The binder, a nanobody, covers a patch of strands and adjoining loops on the ribosome maturation factor RimM from Actinomycetaceae. Every structure and binding effect here is computed, not measured.

Target: MLNTPSEELLLAGIIGAARGLRGEVSVLVHTDRPEEVFQPGSVLTSSSDAVPELEVSRVREHNGRLLLEFVGVDSREQAEVLRGTELLVEGEDEDDAWYARDLEGLVVTDIDGNELGVVSGLVPSPAHDLLLVRSEGTEVMVPFVEAIVPQVLPEEGRVVVDAPSGLFPDRTVVGEEDTE

Starting binder: QVQLVESGGGPVEAGGSLRLSCAASGRTFGIYNMAWFRQAPGKEREFLSVLNREFGVTSIADSVKGRFTMSRDPAKITVYLQMNGLKPEDTAVYYCAAARGNPYTLLLEDSGYDDWGQGTQVTVSS

Co-folded model of the target and the binder:
Amino acid sequence: MLNTPSEELLLAGIIGAARGLRGEVSVLVHTDRPEEVFQPGSVLTSSSDAVPELEVSRVREHNGRLLLEFVGVDSREQAEVLRGTELLVEGEDEDDAWYARDLEGLVVTDIDGNELGVVSGLVPSPAHDLLLVRSEGTEVMVPFVEAIVPQVLPEEGRVVVDAPSGLFPDRTVVGEEDTE
Amino acid sequence: QVQLVESGGGPVEAGGSLRLSCAASGRTFGIYNMAWFRQAPGKEREFLSVLNREFGVTSIADSVKGRFTMSRDPAKITVYLQMNGLKPEDTAVYYCAAARGNPYTLLLEDSGYDDWGQGTQVTVSS
């Protein structure tokens, strides 16, 4: 278990009312990625001293509400004790901040495998997020959309970019697009 | 034809703060990058920070990250460099620079900049 620098706990949701008789609860979602955070088998940190960890056993959605069941919470009475409990996750400050940290340092290649640079950040813009790619004496702001960034491969340490002509400086990109 | 004027330099004690400003005037259309550099005696000019005016995005050199912050006046073509925790090693002439061209680029090296100010001296004493 890592110490303080790598274990920030962030609010992912707040448990609401029990639903039905089997211990199902509604959850007020506080994460932008509920499908990743709330999965069967996920172990979430709880703000309850009595139940410091909760393992999700079932997830469903009904009328736009997220509904969870937890291992060991099998009755309405047990579920009602959890009302107001905060569900916390490690390593997620904000979706944007978390996403940027996951991408920084990845090697950027074109579709032919030629290195274009290294991811230095991810920033918002009105139309799309911008992937910052450090390349020699510049940083290039690459629109973070599937047409231009078809693959993000964190396990391989790289991101693939299919950049339009002129996005990257000639000496780092263009030699592979045409007969140049 | 663009004129860049730096101000805000001067003497400061170690640990102190200064805020530099750079005002651009004249033919400013098409300027997408405004940047701060510095040059200490006997050293090469060092990139500190750049702001892209198309997207409002900044980049800052690792050597000053956490101590220096770049910002702009949204109503004018003026950029600022807030310098905190100043050290004797920060003693240098500080330059503002501007570049036209590609709105998708942050230029991190002095060779990419067309227009330069006269510089303002920052002297950090212990």

Numbering is sequential along each chain. Edits are always in the binder, and each design is compared with the reference, the best so far, initially the starting binder.

## Design 1

Problem: True or false: S59G+L106Y is predicted to bind less tightly than the reference.

Solution: True, much less tightly. In the reference, CDR2's S59 hydrogen-bonds to target E139, which CDR3's L106 meets through both packing and a backbone hydrogen bond. Glycine removes the hydroxyl and tyrosine adds bulk; either may explain why no reliable pose emerges.

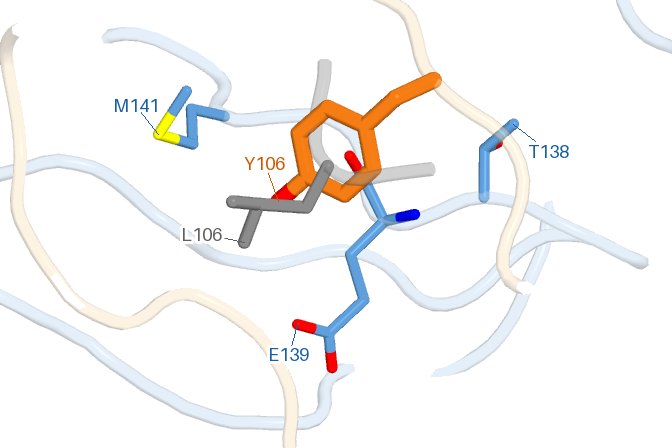
L106Y overlaid on the reference pose by target T138, E139 and M141, with old side chains gray, new ones orange and target residues blue. Each close-up shows one of several predicted models, with close polar atoms joined by dashes; the description keeps to bonds found in a majority of the models.

## Design 2

Problem: Is N52M+S59G+T105D predicted to bind less or more avidly than the reference?

Solution: Far less avidly, with no dependable pose. N52, in CDR2, normally rests against target M141. The serine hydroxyl disappears again, and aspartate puts a possibly repulsive charge where CDR3's T105 grazes target E139.

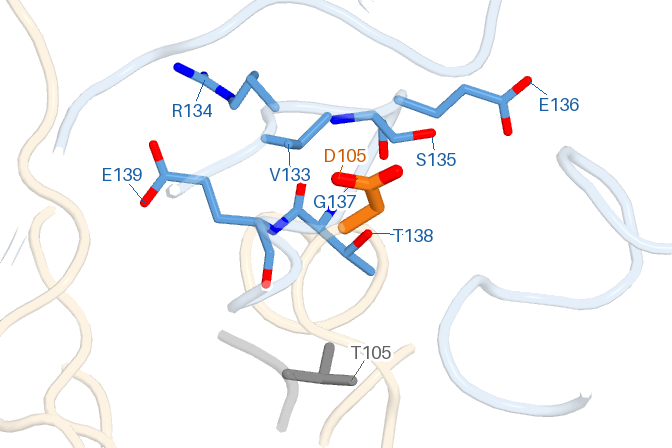
T105D overlaid near target R134, T138 and E139.

## Design 3

Problem: Would Y104F+L107Y+L108P strengthen the predicted grip?

Solution: No, it weakens it greatly, leaving the pose uncertain. CDR3's L108 lies against target R134, G137 and T138, hydrogen-bonding backbone to backbone with G137. Proline lacks an amide hydrogen and could disrupt that pairing, though the companion edits may contribute.

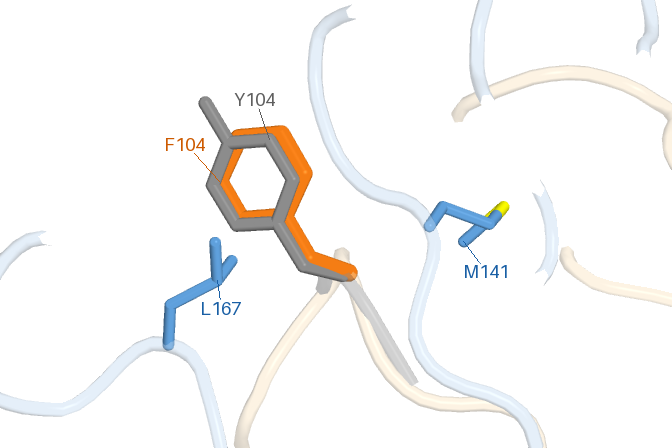
Y104F overlaid beside target M141 and L167.

## Design 4

Problem: True or false: N52Y+N102T+L107Y is predicted to bind less tightly than the reference.

Solution: True, by a wide margin, and its placement is unresolved. In CDR3, N102 only brushes target G166 and L167, and L107 target G137 and T138. Suspicion therefore falls on position 52, where tyrosine may crowd target M141.

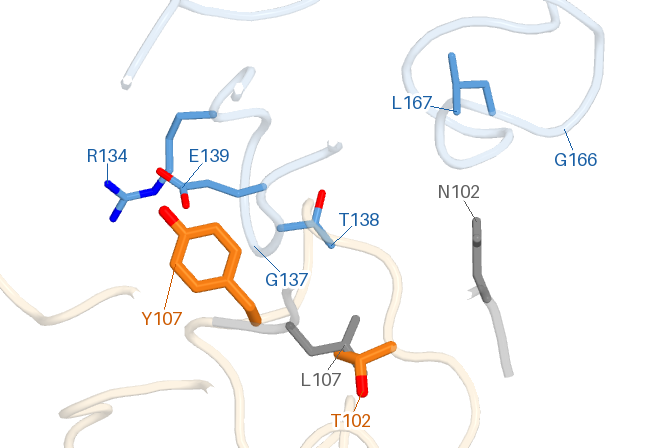
L107Y and N102T overlaid near target G137, T138, G166 and L167.

## Design 5

Problem: Does the prediction have F55L+S59D binding less or more avidly than the reference?

Solution: Much less avidly, without a convincing pose. CDR2's F55 covers target L130 and M141, and leucine offers less hydrophobic surface. Aspartate may also repel target E139, which serine hydrogen-bonds to.

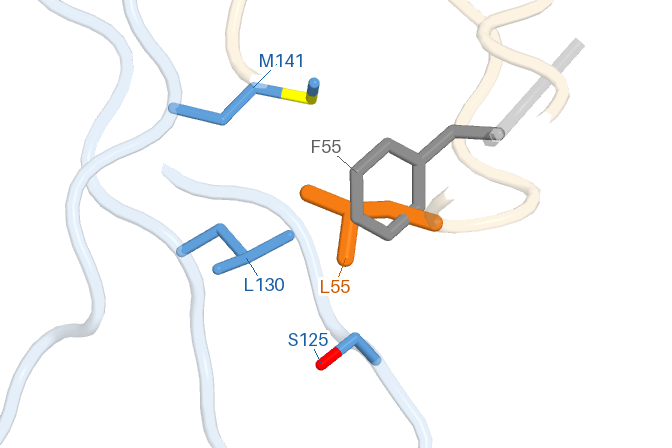
F55L beside target S125, L130 and M141.

## Design 6

Problem: Would Y104V+E109Y tighten the modelled hold?

Solution: No, it loosens it sharply, and no pose is trustworthy. CDR3's Y104 pairs its backbone with target M141 and leans on target L167, which valine may be too short to reach. Tyrosine also adds bulk where E109 meets target G137.

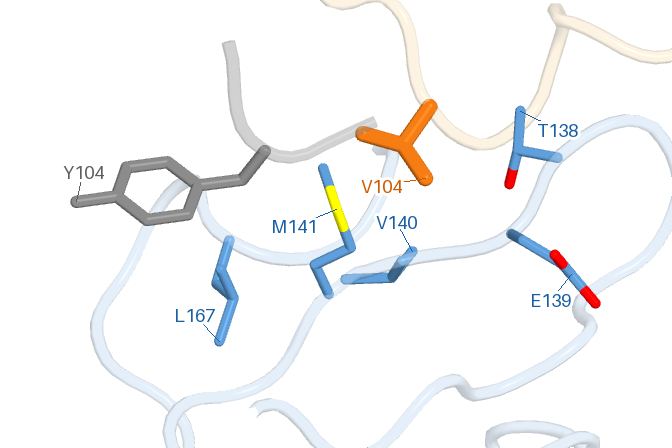
Y104V overlaid by target V140, M141 and L167.

## Design 7

Problem: True or false: T105I+E109R+S111G is predicted to bind less tightly than the reference.

Solution: False; binding is roughly equal. I105 settles against target T138 and P169, whereas threonine hardly engages the target. R109 touches target G137 as glutamate does, suggesting charge matters little there, and position 111 makes no lasting contact either way. The added packing brings no net gain, so the reference stays.

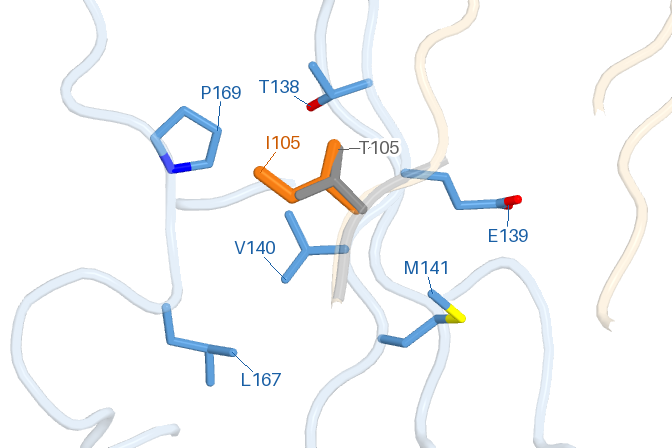
T105I near target T138, E139 and P169.

## Design 8

Problem: Is N52Y+L106D+E109R expected to bind less or more avidly than the reference?

Solution: Far less avidly, with no clear pose. E109R is tolerated in design 7, which points toward the other edits. Aspartate replaces leucine's packing on target E139 with a like charge, and tyrosine may again crowd target M141.

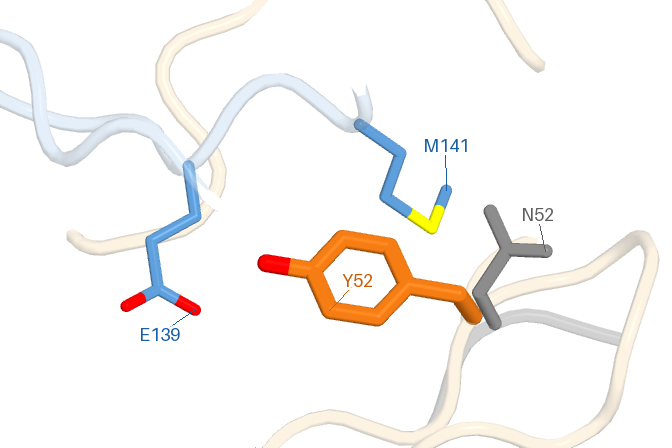
N52Y overlaid beside target E139 and M141.

## Design 9

Problem: Would L106S+L107S+L108Y strengthen the predicted grip?

Solution: No, it weakens it severely, and the binder's position is uncertain. These leucines run along target G137 to E139. The serines shed hydrophobic surface, and tyrosine brings a ring and hydroxyl toward target R134; their effects cannot be separated.

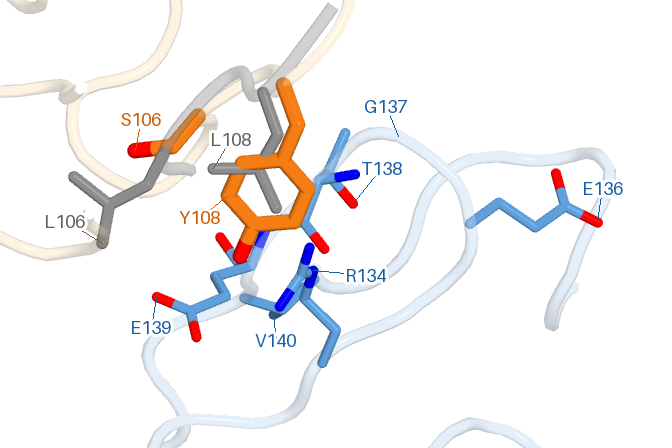
L108Y and L106S overlaid along target R134, G137, T138 and E139.

## Design 10

Problem: True or false: N52L+L108N is predicted to bind less tightly than the reference.

Solution: True, far less tightly, with no credible pose. Polar asparagine may replace L108's packing across target R134, G137 and T138 poorly. Leucine at 52 should suit target M141 chemically, but its own effect is unknown.

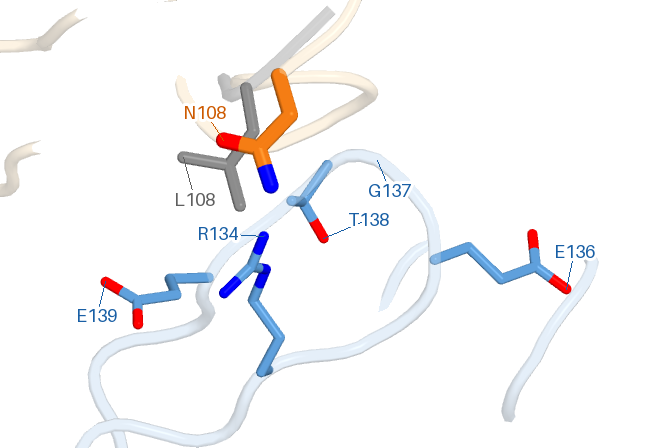
L108N overlaid by target R134, G137 and T138.

## Design 11

Problem: Is F55L+T105L+L108T modelled as binding less or more avidly than the reference?

Solution: Much less avidly, and the pose is doubtful. T105 contributes little contact, but F55 and L108 both give way to smaller side chains, plausibly reducing coverage of target L130, M141 and R134.

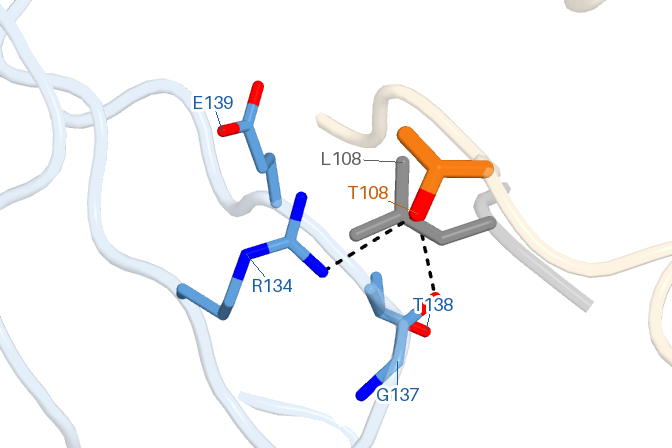
L108T beside target R134, G137 and T138.

## Design 12

Problem: Would L106F+L108T+E109P firm up the predicted hold?

Solution: No, it weakens it greatly, leaving no settled pose. A ring at 106 may fit badly against target E139, threonine shortens the side chain facing target R134, and proline constrains the backbone beside target G137.

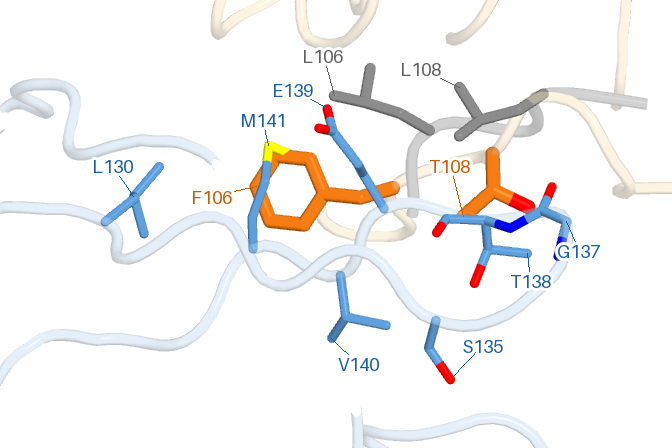
L108T and L106F overlaid near target G137, T138, E139 and M141.

## Design 13

Problem: True or false: F55G+N102H+Y104F is predicted to bind less tightly than the reference.

Solution: True, much less tightly, with unreliable placement. Glycine removes the whole side chain covering target L130 and M141. That seems likelier to matter than changing peripheral N102 or removing Y104's hydroxyl, though neither is cleared.

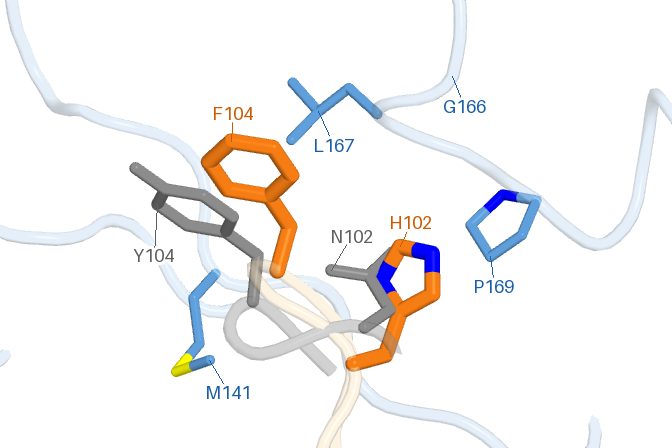
Y104F and N102H by target M141, G166 and L167.

## Design 14

Problem: Is S59R+L107Y predicted to bind less or more avidly than the reference?

Solution: More avidly. R59 replaces serine's hydrogen bond with a salt bridge to target E139 and packs against target L132, despite the like charge of target R134 nearby. Y107 rests on target T138, which leucine only skims, and binder N102 gains a hydrogen bond to target L167's backbone. Either edit may be responsible, and both enter the new reference.

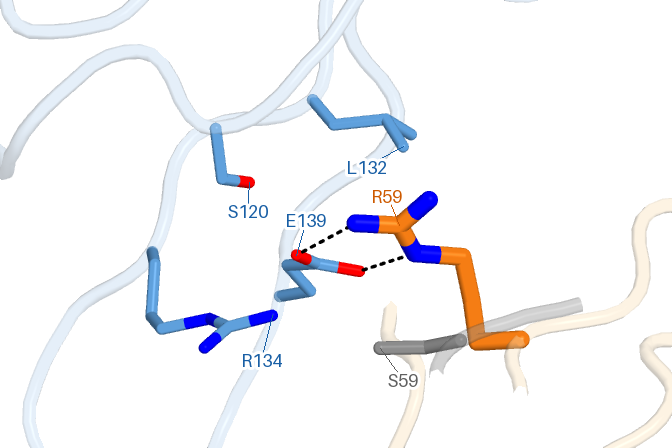
S59R among target S120, L132, R134 and E139.

## Design 15

Problem: Would T105I+L106I+L108F strengthen the predicted grip?

Solution: Yes, it strengthens binding. I105 adds target P169 to threonine's contact with target T138. I106 stops packing on target E139 but keeps their backbone bond and its contact with target M141. F108 retains all of leucine's partners, perhaps covering them more fully. Elsewhere, binder V57 loses target V123, R59 loses target L132, and N102 loses its bond to target L167, so the contacts do not fully explain the gain. All three edits are kept.

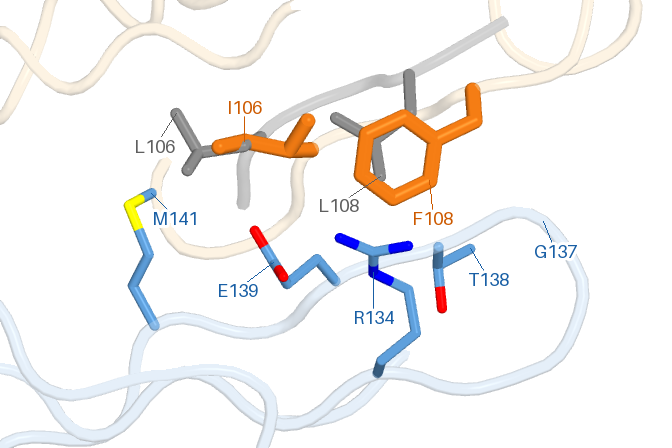
L108F and L106I along target R134, G137, T138, E139 and M141.

## What the target wants

The best design carries S59R+T105I+L106I+Y107 in place of L107 alongside L108F, and is predicted to bind far better than the starting binder.

Final binder: QVQLVESGGGPVEAGGSLRLSCAASGRTFGIYNMAWFRQAPGKEREFLSVLNREFGVTRIADSVKGRFTMSRDPAKITVYLQMNGLKPEDTAVYYCAAARGNPYIIYFEDSGYDDWGQGTQVTVSS

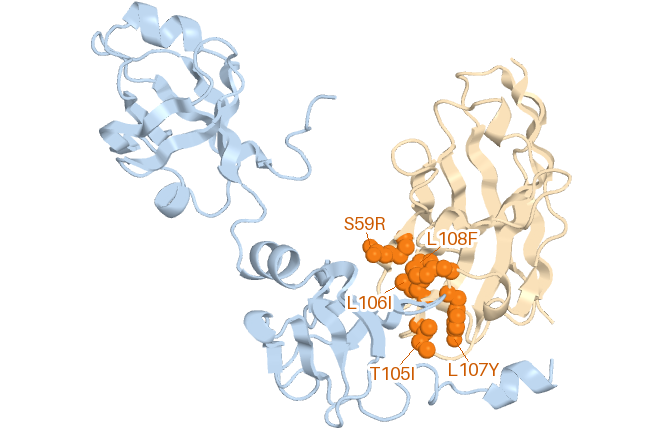
The final complex, with the target pale blue, the binder pale orange and changed side chains as orange spheres.

The predictions favor a CDR3 whose backbone at 104, 106 and 108 pairs with target M141, E139 and G137. Its preferred side chains are tyrosine at 104 against target P143 and L167, isoleucine at 105 and 106, tyrosine at 107 on target T138, and phenylalanine at 108 reaching target R134. In CDR2, they favor keeping N52, F55 and V57 around target M141, with arginine at 59 to meet target E139.

They disfavor acids near target E139, smaller side chains at 55, rings at 106, proline at 108 or 109, and polar residues at 108, including tyrosine. Since every design combines edits, these preferences remain inferences.